# Nanobody swaps against an ANTAR domain protein

An alanine near the end of a helix is the hub of this site on an ANTAR domain-containing protein from Nocardioides. Its tiny side chain lets the starting nanobody gather closely around it.

Target: MLAEAFAHAARRLTEMSSLEETLTEIVRSARLSVPGADHVGVTASHRDGRFETLAATSDRVHEFDALQYALGEGPCVHAIEAHTIVHVPDVRREKRWPAYTAEARRRGLRAQIGVRLYDDRHGSGGLNIYSEQEDGLDASSAQAADLFAAHAALAMGKARAIDQLQEGLRSRQRIGVAVGILMQRYSMPEESAFAFLVRASSHGNVKLRDVASEVVREFEQGLDGTGSV

Starting nanobody: QVQLQESGGGLVQSGGSLRLSCAASRNIYDFDLLGWYRQAPGNQRELVASILNGRIINYVDSVKGRFTISRDIAENTVYLQMNSLNPEDTAVYYCKGAEITGNIVTSYWGKGTQVTVSS

This is the structural model for those sequences.
Amino acid sequence: MLAEAFAHAARRLTEMSSLEETLTEIVRSARLSVPGADHVGVTASHRDGRFETLAATSDRVHEFDALQYALGEGPCVHAIEAHTIVHVPDVRREKRWPAYTAEARRRGLRAQIGVRLYDDRHGSGGLNIYSEQEDGLDASSAQAADLFAAHAALAMGKARAIDQLQEGLRSRQRIGVAVGILMQRYSMPEESAFAFLVRASSHGNVKLRDVASEVVREFEQGLDGTGSV
Amino acid sequence: QVQLQESGGGLVQSGGSLRLSCAASRNIYDFDLLGWYRQAPGNQRELVASILNGRIINYVDSVKGRFTISRDIAENTVYLQMNSLNPEDTAVYYCKGAEITGNIVTSYWGKGTQVTVSS
């Protein structure tokens, strides 16, 4: 049962090609693979101090995630910061995070597991598993979550790398378009148009991709006379 | 750019009172959480008191009955009334506002104000 569910989840994760699809499959597969999991989410802790729920199986995930991050305490926060799995088998007896557990209990939470998925230069991410069932997440649930998180972390790392590469390619495409616009506008060769963008970027202390996007935006606004929608 | 500025800290004798204020640069009604946190040397920052969704007030056990969190929307200010202070209350006190926008939680912190309680 558990081994078969995990094997199916791993196969589906290797089929995913986008970050969004991978995140969605991670939360769905974890909910199916971890005994007693009622709601599952993936949360990012960004370097700028924002916390973001990247995927969720239900609106209940957003409620419990937001509560932890707004209060600045909870199993998810701790799992990300301490590089560990966090298991709360009974929120009524949990003393580490009294503000969180008091309000989460009032909202129907009974048990929780948090596991860190990744930690890189852009931030950290974790898997959050919630149960509203009495004794819903036992030691076998924690073991299943830990094992699942290891495989999900690999799939997540691949999907994040592809997403970052695709964003880089899109930025280069914009730069190319901006070069073309400048070549036409000022009757200059490609190398000169590119050097123009580089000088504007350096002079304005603005990233080259952002300068390029501004050139494209201004050109496109000039096209928007009467029929644009 | 939300800015939070604490004031009202200082030195006080045991049994005394202080009132901390936190002035916000934007409408505090828009925060989903307003709170006071404190950090003593060598310790982690801990939640002292919070107002969640303008209605749900929580206090850490060690301050219940002695501290009162409140807000004045018209003055755009969050308060912490601290009565019956003891030396264990000595810490830097921080004001926090958090907003929940869809799937994102953003937290804003003040720079802190020192509270020192002497024997």

All structures and outcomes here are computed predictions, not laboratory measurements. Numbering runs sequentially along each chain, with no antibody scheme.

The binder covers target Ala70 and its helical neighbours, while its CDR3 loop pairs with the target strand at Phe51 and Thr53. Each variant is built from and compared with the current lead, initially this design.

## L33V, S50Y and N103I

What's the verdict on L33V, S50Y and N103I together? Very unfavourable: predicted binding is much weaker.

Binder Leu33 in CDR1 rests on target Ala70 and Leu71, Ser50 in CDR2 grazes Leu71, and Asn103 in CDR3 hydrogen-bonds to Glu52 and Thr53. Isoleucine lacks asparagine's polar side chain, but the variant has no reliable pose and no single swap can be blamed.

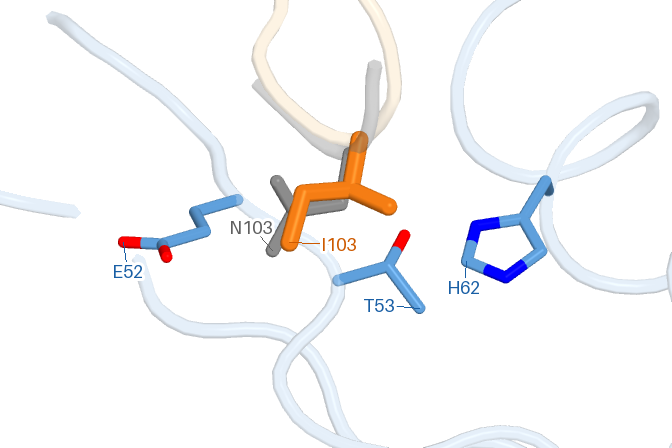
N103I near target Glu52, Thr53 and His62, with the old side chain gray, the new one orange and target residues blue. These views use one predicted model apiece and draw its polar contacts as dashes; a bond that most other predictions lack is treated as absent in the text.

## L33E, A98F and I100T

Does binding get better or worse with L33E, A98F and I100T? Much worse, most likely.

Binder Leu33 and CDR3's Ala98 both touch target Ala70, while Ile100 covers Ala66. Adding charge, bulk and polarity plausibly spoils this hydrophobic patch, though the model cannot place the variant confidently.

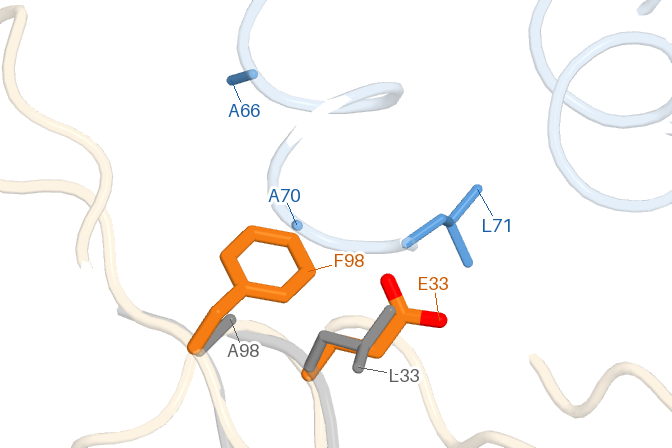
L33E and A98F, laid onto the earlier pose, beside target Ala66, Ala70 and Leu71.

## N103R

Does N103R enhance binding? No, it is predicted to reduce it.

Arginine keeps the binder's backbone pairing with target Thr53 and gains a hydrogen bond to the Leu54 backbone. However, asparagine's bond to Glu52 goes, along with its packing and additional bond at Thr53. That looks like a poor trade.

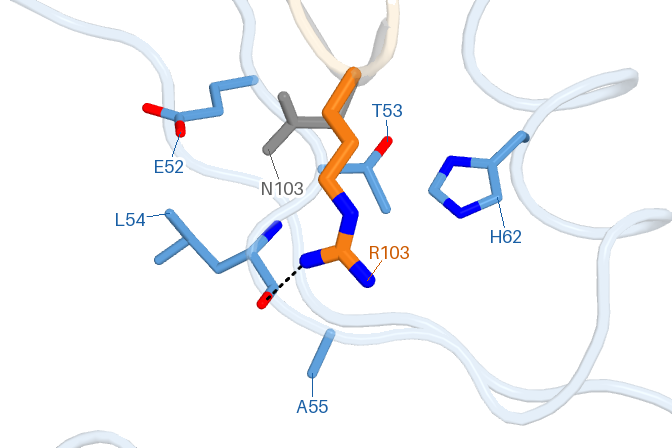
N103R beside target Glu52, Thr53 and Leu54.

## N53D, N58F and N103R

How do N53D, N58F and N103R fare together? Favourably: modelled binding improves, and this becomes the current lead.

In the binder's CDR2, position 53 only brushes target Arg107, before and after. Asn58 touches Ala99, whereas Phe58 spreads its ring over Pro98 too. Arg103 now packs against Glu52 and Thr53 and forms a salt bridge with Glu52. Since N103R alone hurts, the gain seems to need one or both CDR2 swaps.

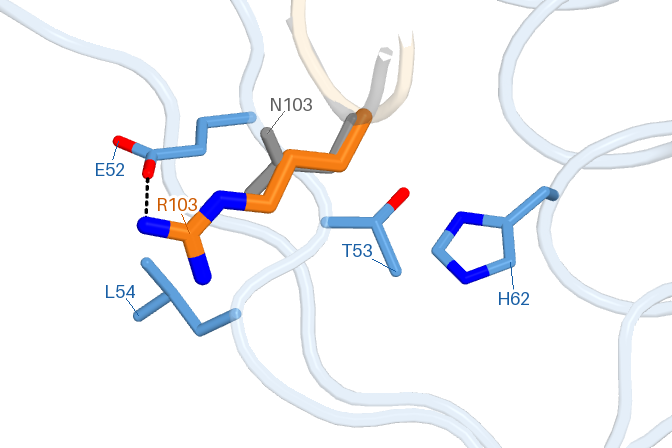
N103R in the combined variant, with target Glu52, Thr53 and Leu54.

## I56D

Is binding stronger or weaker with I56D? Weaker, the model suggests.

Binder Ile56 in CDR2 lightly touches target Glu103 and Arg106. Aspartate puts a negative charge near Glu103, so repulsion is a likely cause. Binder Arg103 also stops packing against target Glu52.

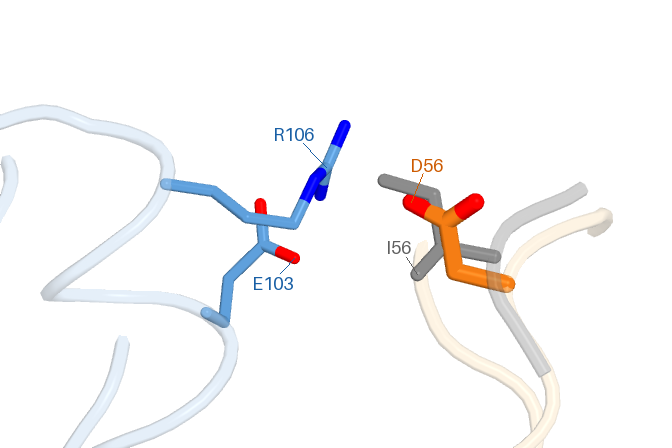
I56D near target Glu103 and Arg106.

## K96S, I100N and S107W

Do the CDR3 swaps K96S, I100N and S107W enhance binding? No, they sharply reduce it in the prediction.

Binder Lys96 hydrogen-bonds to the target's Ala70 backbone, Ile100 sits on Ala66, and Ser107 skims Tyr69. Serine may be too short to replace lysine, and asparagine too polar for Ala66. No dependable pose emerges, and the effects cannot be separated.

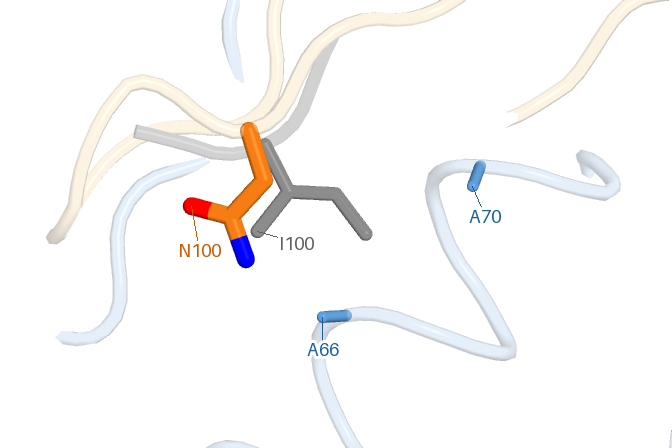
I100N, laid onto the earlier pose, near target Ala66 and Ala70.

## L33I, L52F and T106V

What's the verdict on L33I, L52F and T106V? Strongly unfavourable, with far weaker predicted binding.

Binder Leu33 meets target Ala70 and Leu71, CDR2's Leu52 meets Glu103, and CDR3's Thr106 meets Arg50. The swaps look conservative, yet they shift a branch, add a ring and remove a hydroxyl. The resulting pose is too uncertain to show which matters.

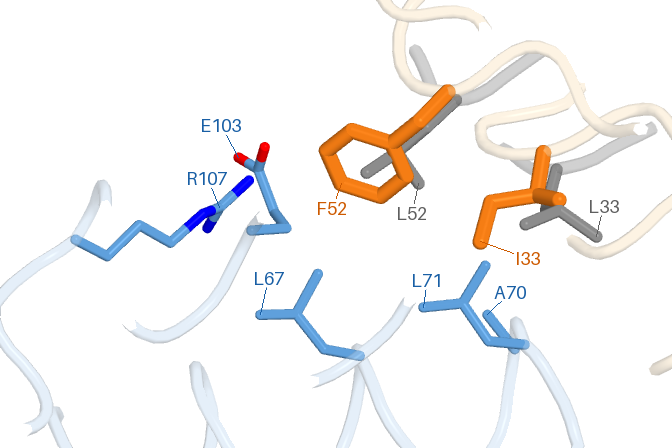
L52F and L33I among target Leu67, Ala70, Leu71 and Glu103.

## L33Y

Does binding get better or worse with L33Y? Far worse, most likely.

Tyrosine still touches target Ala70 and Leu71, as leucine does, but binder Arg103 loses its salt bridge to Glu52. The larger ring may shift how the nanobody sits, although the contacts do not fully explain so large a drop.

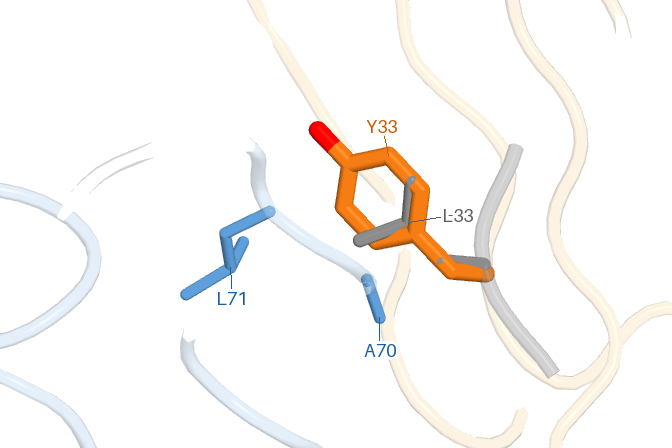
L33Y against target Ala70 and Leu71.

## I104H

Does I104H enhance binding? No, it is expected to reduce it greatly.

Binder Ile104 lies against target Arg50 and Glu52, within the paired stretch of CDR3. Branched isoleucine favours strand geometry and can pack on the carbon stems of charged side chains. Histidine probably does both less well, and the variant has no trustworthy pose.

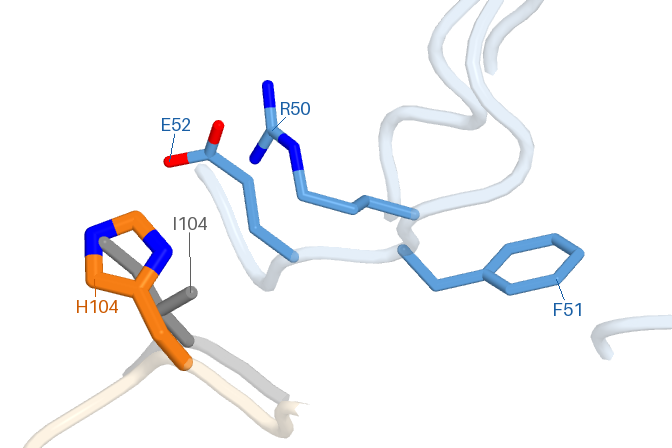
I104H beside target Arg50, Phe51 and Glu52.

## L52F

How does L52F fare alone? Unfavourably, with weaker computed binding.

Binder position 52 trades contact with target Glu103 for Leu67, and binder Arg103 stops packing on Glu52. A new hydrophobic partner apparently does not compensate. The loss is smaller than with L33I and T106V included, suggesting that at least one of those also costs something.

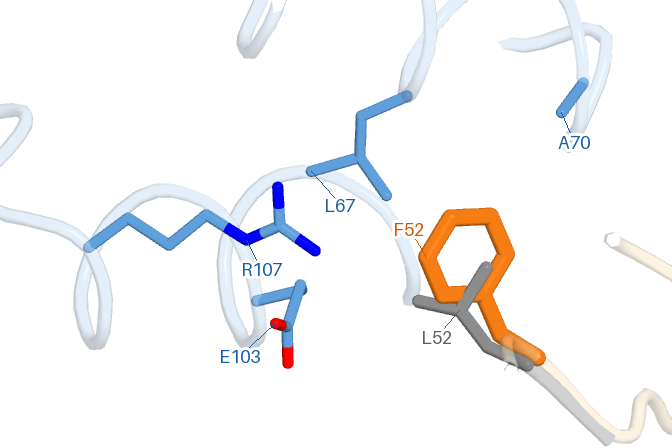
L52F near target Leu67 and Glu103.

## T101R

Is binding better or worse with T101R? Better, most likely, and the swap joins the current lead.

Neither threonine nor arginine at this CDR3 position makes lasting contact with the target, so contacts do not explain the gain. Added positive charge might suit a target that is acidic overall.

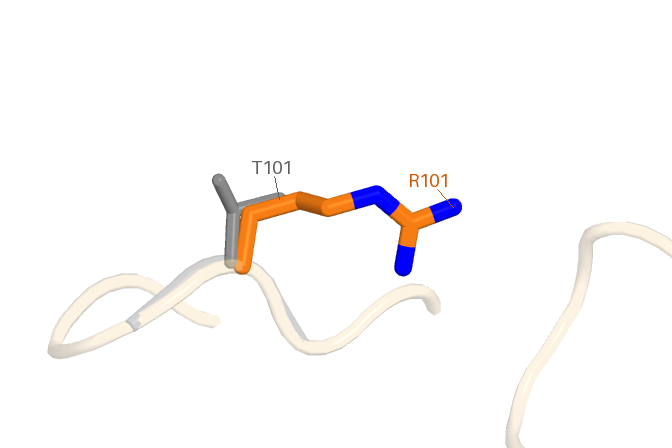
T101R, with no target residue close enough to draw.

## D32N

Does D32N enhance binding? Yes, according to the prediction, so it enters the current lead.

This CDR1 position has no consistent target contact before or after. Asparagine keeps aspartate's size but drops its negative charge. Longer-range electrostatics or loop shape could be responsible, though the contacts establish neither.

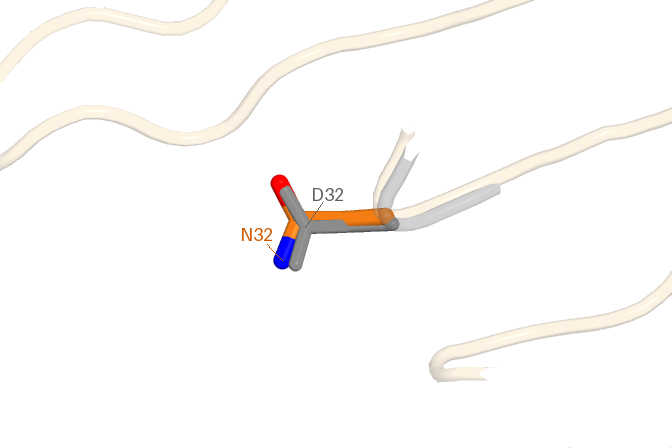
D32N, with no target residue near enough to show.

## F58L

What's the verdict on F58L? Very unfavourable: modelled binding falls steeply.

Binder Phe58 covers target Pro98 and Ala99, whereas leucine leaves both and touches Leu71 instead. Hydrophobicity alone seems insufficient. Aromatic faces pack well against proline, which may explain why phenylalanine outperforms both leucine here and, possibly, the original asparagine.

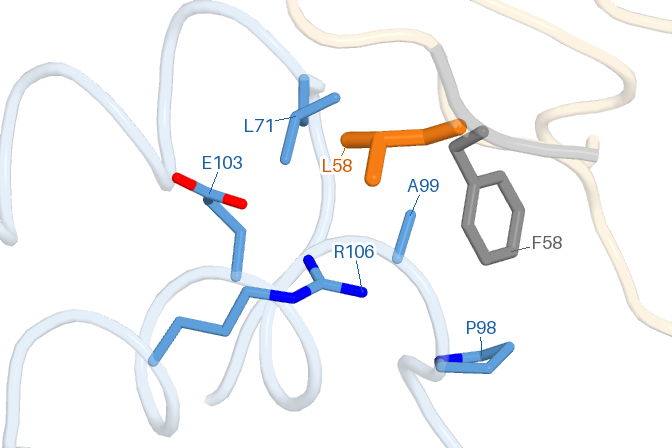
F58L with target Leu71, Pro98 and Ala99.

## K96F

Does binding get better or worse with K96F? Much worse, in all likelihood.

Binder Lys96 hydrogen-bonds to the backbone of target Ala70, near a helix end, where exposed carbonyls welcome a positive donor. Phenylalanine offers neither charge nor donor, and the model finds no convincing pose.

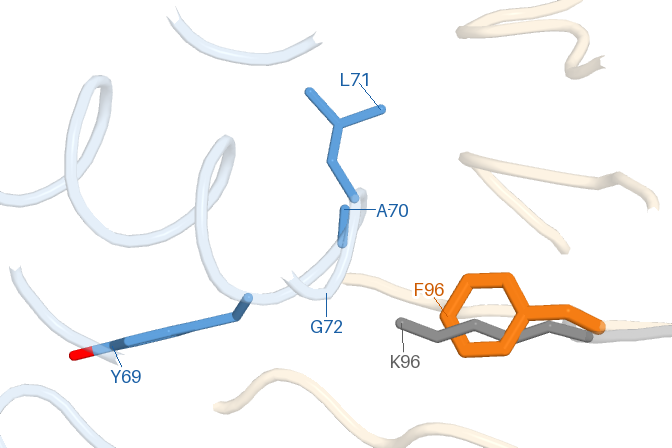
K96F near target Tyr69, Ala70 and Leu71.

## K96I

Does K96I enhance binding? No, predicted binding is far weaker.

Isoleucine loses the hydrogen bond and only grazes target Ala70. Binder Ser107 gains a bond to the Tyr69 backbone, without rescuing the variant. Every Lys96 replacement tried, including serine in combination, fits a need for a long, positively charged donor.

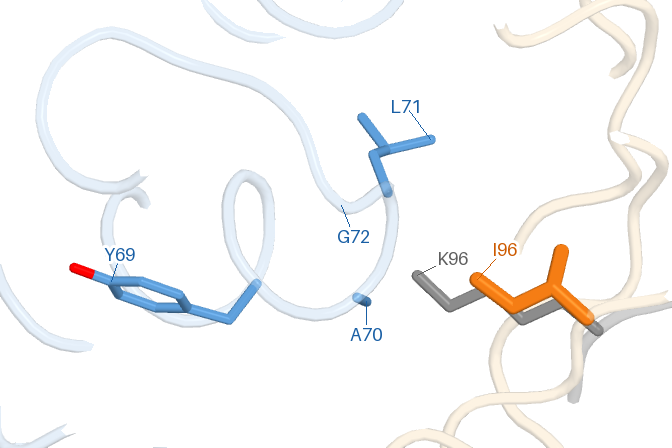
K96I beside target Tyr69, Ala70 and Leu71.

## The best design and the target's preferences

The best design carries D32N, N53D, N58F, T101R and N103R. Its modelled interface is confident, and its predicted binding far exceeds that of the start.

Final nanobody: QVQLQESGGGLVQSGGSLRLSCAASRNIYDFNLLGWYRQAPGNQRELVASILDGRIIFYVDSVKGRFTISRDIAENTVYLQMNSLNPEDTAVYYCKGAEIRGRIVTSYWGKGTQVTVSS

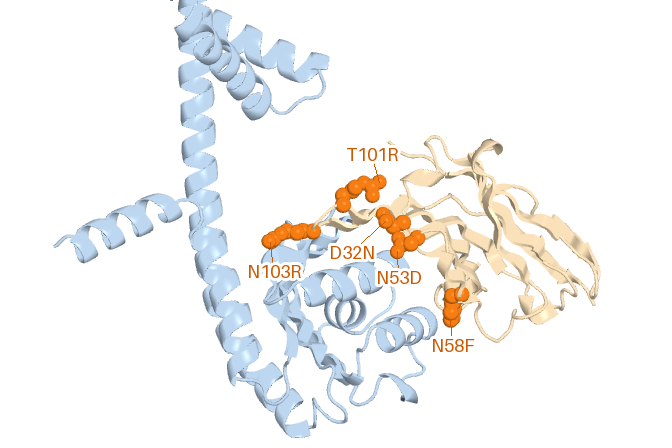
The whole final complex, target pale blue and binder pale orange, with side chains that differ from the start as orange spheres.

The predictions favor close hydrophobic cover of target Ala66, Ala70 and Leu71, supplied by binder Leu33, Ala98, Ile100 and Val105. Binder Lys96 and framework Tyr37 add hydrogen bonds to the Ala70 and Leu71 backbones. Of these positions, only 33 and 96 are tested alone, and they prefer leucine and lysine.

Along the target strand, the predictions favor backbone pairing through binder Arg103 and Val105, with branched, hydrophobic Ile104 and neighbouring Thr106 against Arg50. Arginine at 103 succeeds only in combination, and its salt bridge is absent from the final model. Target Pro98 and Ala99 favor an aromatic ring at binder position 58, while Arg101 and Asn32 help without steady contact.

The swaps to avoid, on these predictions, are bulky rings at binder positions 33 and 52, an acid at 56, leucine at 58, histidine at 104 and hydrophobic replacements for Lys96.